# Side-chain substitutions in a minibinder against a Hoylesella PARP-type domain-containing protein

Target, a PARP-type domain-containing protein from Hoylesella: MKAINNKIVRARKPHHCDFCGCKIEKGAMYNLQFNKDGGDVWSNREHLECFELTSIIEFGDYDGITEQLFCEAIQDYIYKNHYDENLDDISDEWQKLNRYEASKRILQELNEAGVKHLKLSI

Starting minibinder: QSELERIIEAILSFYQAVQQGEITDKETIKAKADEIEEFWENYGDELPSEYRIALRIIYNNLLAFLNQ

Computed backbone of the complex, before any changes:
């Protein structure tokens, strides 16, 4: 999969995020990504926060980031960093979050830890 | 609307014009990129995450246009 073009767009109606699977609300800014693979052309839409996470979290050596890969990476992060030994599971506070809420908190934690690409330019 | 929100909307409108080919002058685009960089240095830490990410994407795409 290859991204041909990316645009920042305000949503004129609700959409879904192709990374976390959650709703992009009307009026939100999101990344509109045009893709090409094997003669197929399609569009993806992602929350800006989810898109930002793809530049920070390692997804392995895959050709493109799918919703499945993104969600697995999110789950792996939470399990590694927020495991509760008493529950033998991730903490209650993280279990309550939908994927978009989780993505935003992970991004916040990485920014606060200085593990970030906070430079204006790449 | 706040002054911050006005500035962000103006930057978004500028970027949309560049993407649509309505603004192609590299000196004009360079000046806007410089303005964004100064704004980021002065106010970047105070921006909501949505706006910070949008500015980073816009700036890098403007730089890419200039470096073609």
């Amino acid at each position: 999969m290859k991204a041909i073009n990316n645009k920042i767009v305000r949503a004129r109606k609700p959409h879904h995020c192709d990374f976390c699977g959650c709703k992009i609300e009307k009026g939100a800014m999101y990344n509109l990504q045009f893709n090409k693979d094997g003669g197929d052309v399609w569009s993806n839409r992602e929350h800006l926060e989810c898109f930002e996470l793809t530049s920070i979290i390692e997804f392995g050596d895959y050709d493109g980031i799918t919703e499945q890969l993104f969600c697995e990476a999110i789950q792996d992060y939470i399990y590694k960093n927020h495991y509760d030994e008493n529950l033998d599971d991730i903490s209650d506070e993280w279990q309550k979050l939908n994927r978009y809420e989780a993505s935003k908190r992970i991004l916040q934690e990485l920014n606060e830890a200085g593990v970030k690409h906070l430079k204006l330019s790449i | 609307q706040s002054e911050l929100e006005r500035i962000i909307e103006a930057i978004l409108s500028f970027y949309q014009a560049v993407q649509q080919g309505e603004i192609t002058d590299k000196e004009t685009i360079k000046a806007k990129a410089d303005e964004i960089e100064e704004f980021w240095e002065n106010y970047g830490d105070e921006l909501p995450s949505e706006y910070r990410i949008a500015l980073r994407i816009i700036y890098n795409n403007l730089l890419a246009f200039l470096n073609q």

All structures and outcomes here are computational predictions, and none has been tested experimentally.

## Step 1

Q: What does R52L do in the binder's third helix?

A: It is predicted to be strongly beneficial and becomes the baseline. Neither Arg52 nor Leu52 holds a steady target contact, so the effect is probably indirect. Among other changes, the salt bridge to target Arg10 passes from binder Glu9 to binder Glu50. Leucine may stabilize the binder's helices, but the contacts do not establish a cause.

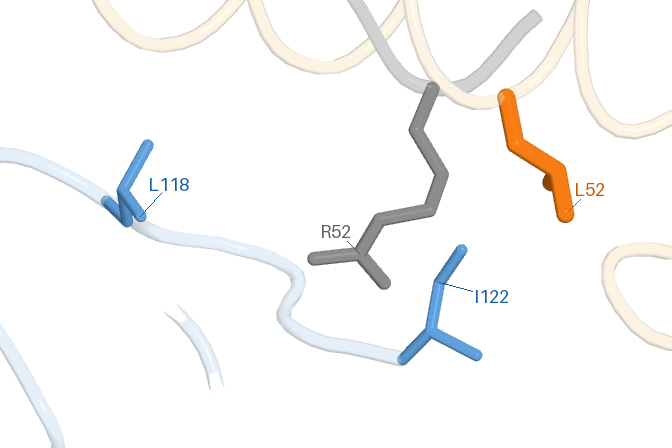
R52L near target Leu118 and Ile122, with the old side chain gray, the new one orange and target residues blue. The close-ups each come from a single predicted structure, whose polar contacts are dashed; the text counts only contacts that most of the models share.

## Step 2

Q: How does the baseline respond to E50S, also in the third helix?

A: The substitution is computed to be unfavorable, so Glu50 stays. Glutamate forms a salt bridge with target Arg10, packs against target Met29 and hydrogen-bonds to its backbone. The short, uncharged serine instead meets target Leu48 and Glu49, and the pose shifts. Binder Glu5 and Glu9 take up Arg10, which suggests that pairing this charge is not enough without Glu50's other contacts.

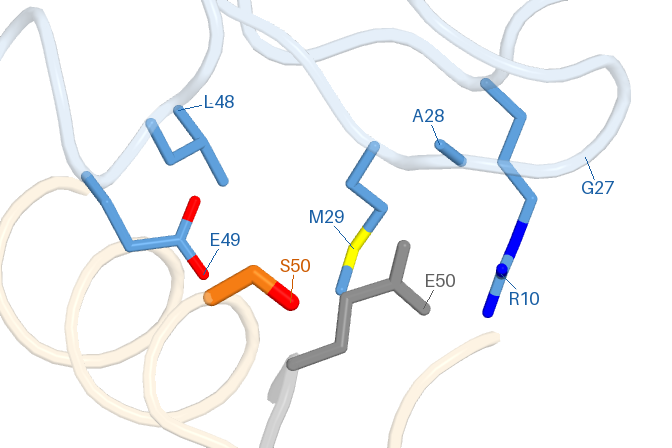
E50S with target Arg10, Met29, Leu48 and Glu49.

## Step 3

Q: What follows from I57H, midway along the same helix?

A: I57H is predicted to be strongly deleterious and is dropped. Binder Ile57 lies against target Ile8, Leu48, Phe51 and Glu52, a largely nonpolar patch between strand and helix. With histidine, no reliable complex is modelled. A polar, flat ring probably suits this patch poorly.

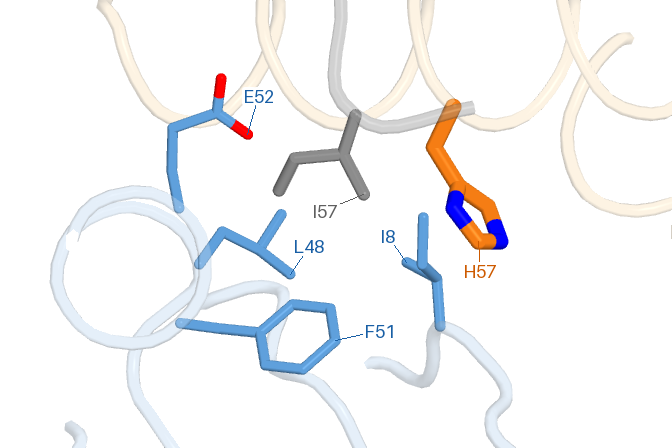
I57H with target Ile8, Leu48, Phe51 and Glu52.

## Step 4

Q: Q16N shortens a side chain in the binder's first helix. What is the result?

A: The change is computed to be favorable and joins the baseline. Asn16 keeps glutamine's packing against target Lys7 and adds a hydrogen bond to the backbone of target Ile8. The shorter amide seems better placed to reach this strand. Binder Tyr15 also gains contact with Lys7, although binder Tyr51 loses a hydrogen bond to target Arg10.

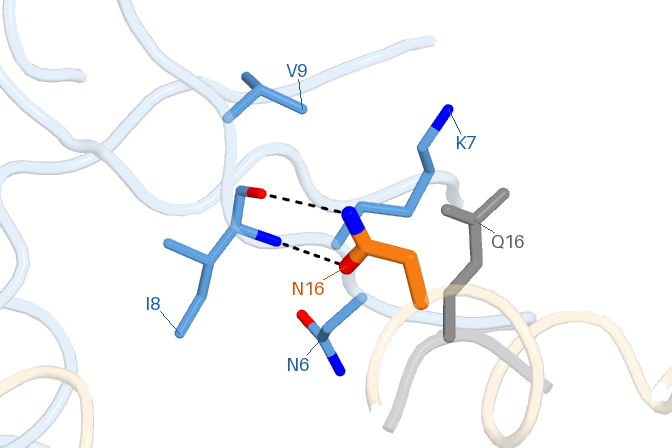
Q16N with target Asn6, Lys7, Ile8 and Val9.

## Step 5

Q: How does E37K+W40Y fare in the binder's second helix?

A: The pair is predicted to be strongly deleterious, and neither substitution is kept. Binder Trp40 rests on Leu120 and Ile122 in the target's C-terminal tail, whereas the smaller tyrosine finds no steady partner, and the pose shifts. Position 37 has no lasting contact as glutamate or lysine. Lost tryptophan packing is a plausible cause, but the charge reversal may contribute.

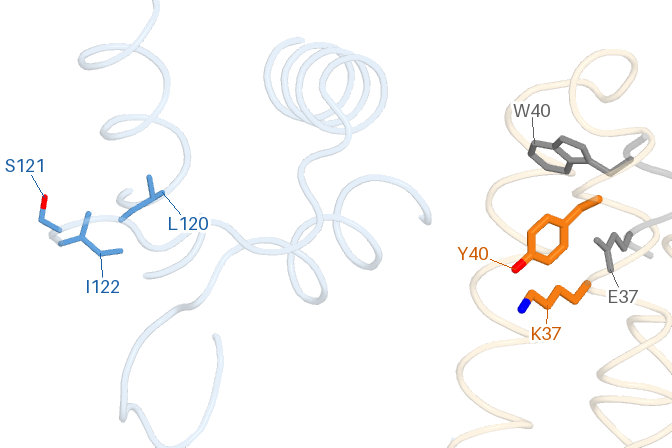
E37K+W40Y with target Leu120, Ser121 and Ile122.

## Step 6

Q: What happens with E37M on its own?

A: It is predicted to be neutral, and the baseline keeps Glu37. Methionine reaches target Leu120, where glutamate has no steady contact in this baseline. A nonpolar contact with a possibly mobile tail may be worth too little to matter.

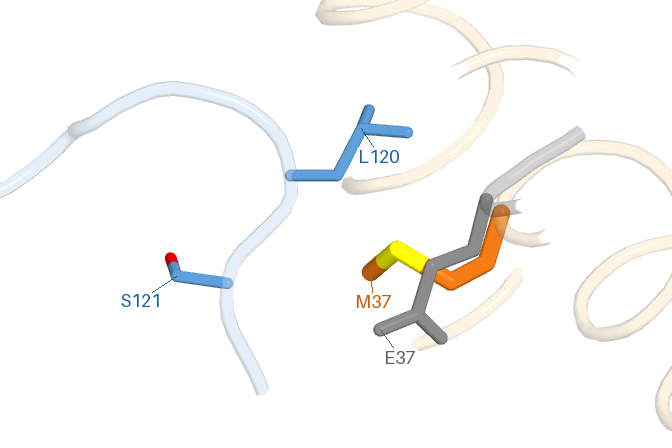
E37M with target Leu120 and Ser121.

## Step 7

Q: E37D+I57V shortens side chains in the second and third helices. How does it compare?

A: This combination is computed to be strongly unfavorable and is discarded. Binder Val57 still touches target Ile8 and Phe51 but no longer reaches Leu48 or Glu52. Binder Asp37, like the glutamate before it, makes no steady contact. An underfilled patch at position 57 is the likelier explanation, though valine is not tested alone.

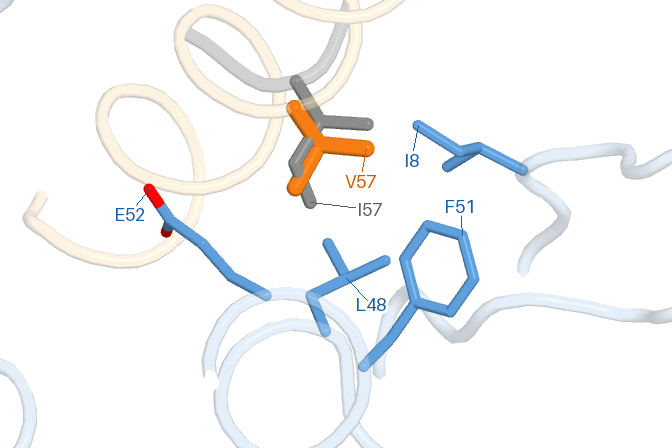
I57V with target Ile8, Leu48, Phe51 and Glu52.

## Step 8

Q: What comes of adding aromatic rings to the third helix with I58F+L63W?

A: The outcome is predicted to be strongly deleterious, so the baseline stands. Binder Phe58 meets target Ile8 just as isoleucine does, and position 63 stays clear of the target. Binder Asn16 and Gln19 lose packing on target Lys7 and Asn6, and binder Glu50 loses its salt bridge to target Arg10. Extra bulk may disturb how the helices sit, but either substitution could be responsible.

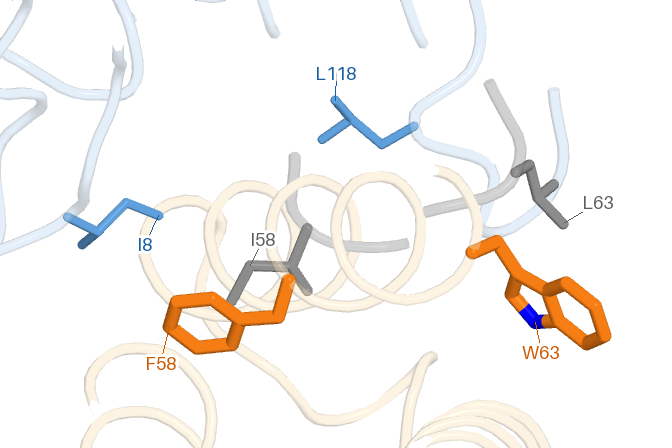
I58F+L63W with target Ile8 and Leu118.

## Step 9

Q: What about I58R at one of those positions?

A: Arginine here is computed to be strongly unfavorable and is not adopted. Binder Ile58 packs against target Ile8, while the variant yields no trustworthy pose. A long, charged side chain is probably hard to accommodate against this nonpolar strand residue.

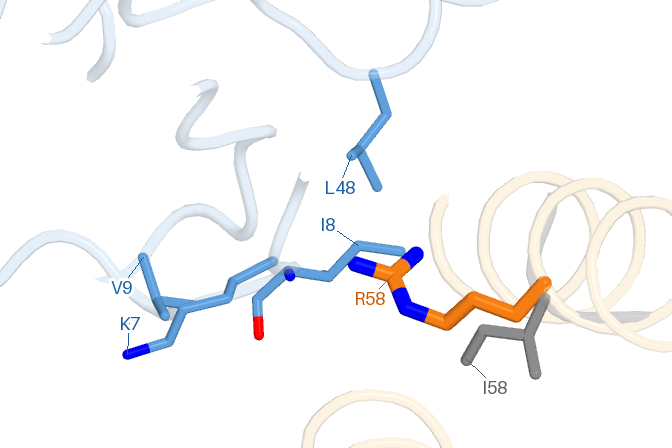
I58R, laid onto the baseline's pose, with target Lys7, Ile8, Val9 and Leu48.

## Step 10

Q: What is the effect of N60T, farther along the third helix?

A: N60T is predicted to be neutral, leaving Asn60 in the baseline. Both asparagine and threonine lie against Leu118 in the target's tail. Exchanging one small polar side chain for another apparently preserves the contact and adds little.

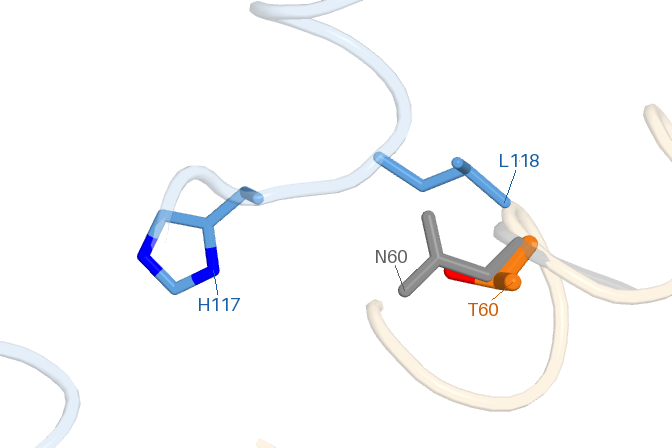
N60T with target His117 and Leu118.

## Step 11

Q: How does the third helix take R56V?

A: The substitution is computed to be unfavorable, and Arg56 is retained. Arginine packs against Glu52 on the target helix and forms a salt bridge with it. Valine can form no such bridge, and the binder adopts a different pose, with Val56 against target Ile8, Met29 and Leu48. The charge pair may therefore help set the binder's orientation.

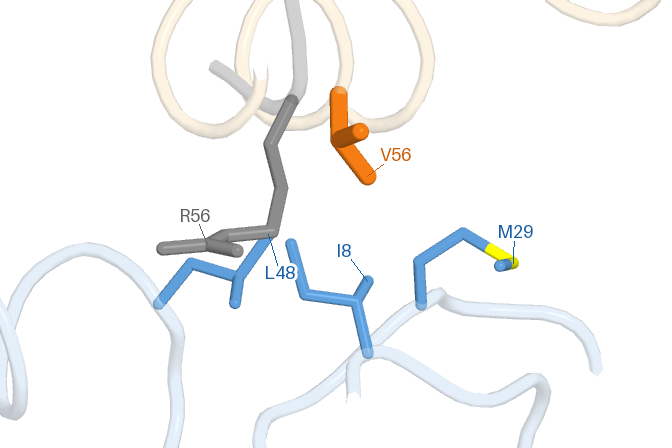
R56V with target Ile8, Met29 and Leu48, the old binder laid onto the new pose.

## Step 12

Q: What does L12V do in the first helix?

A: Valine is predicted to be beneficial and is carried forward. Binder Leu12 touches target Ile8 and Met29, whereas Val12 keeps only Ile8, and binder Ala54 now packs against Met29. Trimming the side chain may let the third helix settle more snugly against the target.

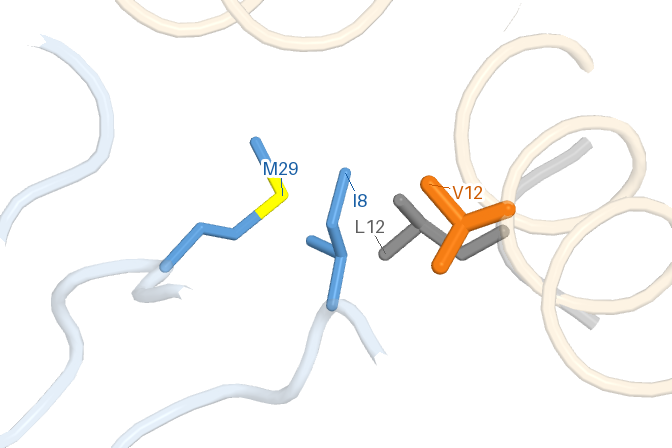
L12V with target Ile8 and Met29.

## Step 13

Q: How do the neighboring substitutions N60R+N61Q fare in the third helix?

A: Together they are computed to be favorable, and both enter the baseline. Binder Asn60 only grazes target Leu118, but Arg60 forms a salt bridge with target Glu52 and both packs against and hydrogen-bonds to target Ser55. Binder Gln61 brushes target Asn6 and Phe51, where asparagine has no steady contact, and binder Arg56 gains a hydrogen bond to target Asn111. Arginine's reach and charge offer a reasonable explanation, although its share cannot be separated from Gln61's.

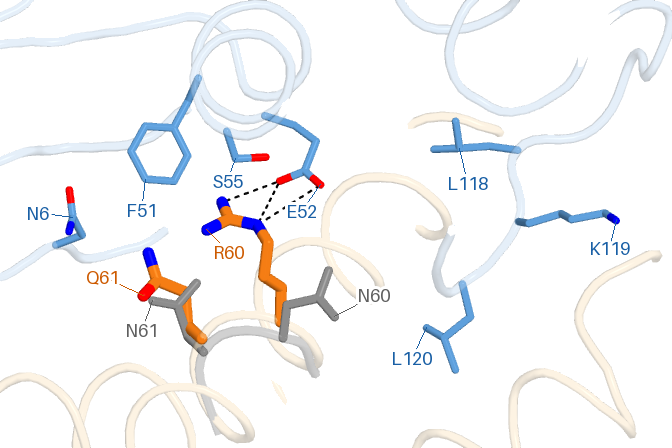
N60R+N61Q with target Asn6, Phe51, Glu52, Ser55 and Leu118.

## Step 14

Q: What results from A54F in the third helix?

A: It is predicted to be strongly deleterious, so alanine remains. Binder Ala54 sits against target Met29 with only a methyl group, and phenylalanine leaves no dependable modelled complex. The surfaces probably approach too closely here to admit a ring.

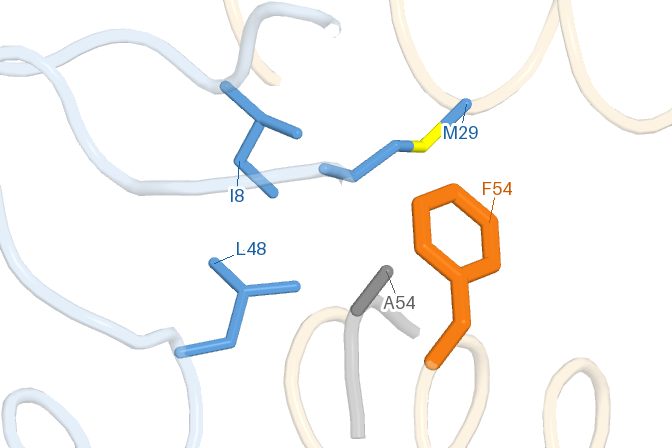
A54F with target Ile8, Met29 and Leu48.

## Step 15

Q: And A54Y at the same position?

A: Tyrosine is also computed to be strongly unfavorable and is set aside. It keeps alanine's contact with target Met29 and adds Leu48, but binder Glu50 loses its salt bridge to target Arg10 along with its hydrogen bond and packing at Met29. The ring seems to make room at Glu50's expense, consistent with a size limit at position 54.

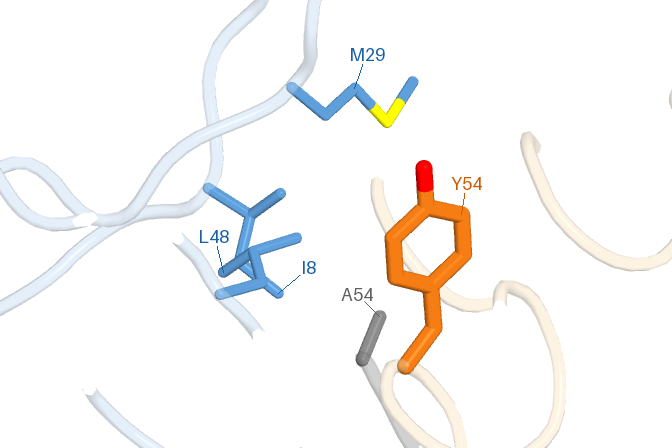
A54Y with target Ile8, Met29 and Leu48.

## Step 16

Q: What does I36Y+R60D do across the second and third helices?

A: The pair is predicted to be deleterious and is not kept. Binder Asp60 gives up arginine's bonds to target Glu52 and Ser55 and places a negative charge close to Glu52. Binder Tyr36 loses isoleucine's faint contact with target Leu120. Repulsion replacing attraction is the natural reading, though tyrosine may share the cost.

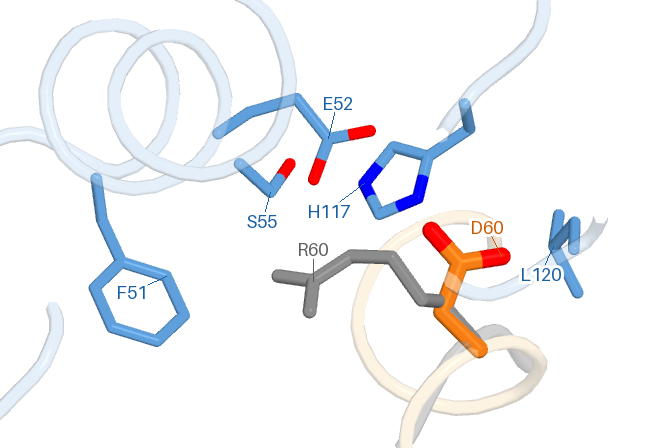
R60D with target Phe51, Glu52 and Ser55.

## Step 17

Q: What is the effect of E3R, near the binder's N-terminus?

A: This charge reversal is predicted to be neutral, and Glu3 stays. Neither side chain makes steady contact with the target, which probably explains the tolerance. Elsewhere, binder Tyr59 gains contact with target Ser121 and binder Arg56 loses contact with target Ile122.

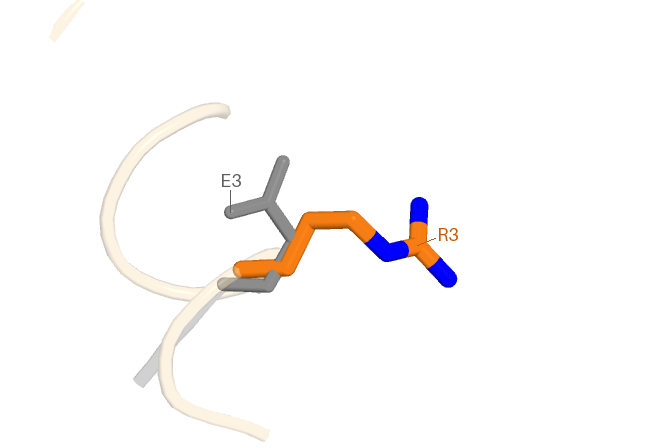
E3R, with no target residue close enough to be drawn.

## The resulting design

The best design carries L12V+Q16N+R52L+N60R+N61Q. Relative to the start, it is computed to be strongly favorable, and its interface is modelled with confidence.

Final minibinder: QSELERIIEAIVSFYNAVQQGEITDKETIKAKADEIEEFWENYGDELPSEYLIALRIIYRQLLAFLNQ

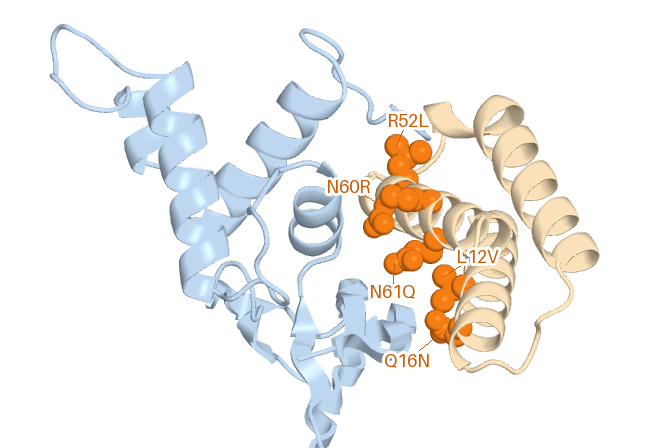
The whole final complex, with the target pale blue, the binder pale orange and side chains that differ from the start as orange spheres.

## What this target wants from a binder

The predictions favor closely fitted nonpolar side chains over target Ile8, Met29, Leu48 and Phe51. On the binder, that means isoleucine at 57 and 58, a small alanine at 54 and valine rather than leucine at 12, with Tyr51 and Ile53 extending the packing.

Around this center, they favor polar groups of suitable length and charge. Binder Asn16 and Gln19 hydrogen-bond to the backbone of the target's N-terminal strand, with binder Tyr15 packed alongside. Binder Glu50 links target Arg10 and Met29, while binder Arg56 and Arg60 pair with target Glu52. At the target's tail, binder Trp40 covers Leu120. Leucine is also preferred to arginine at binder position 52, despite making no steady contact.

The predictions disfavor aromatic rings at binder position 54, histidine at 57, arginine at 58, and replacing Glu50 with serine or Arg56 with valine. Tyr40, Val57, Phe58 and Asp60 also look best avoided in the binder, though each is seen only alongside another substitution. An added contact is no guarantee of predicted improvement, especially when it displaces the contacts around it.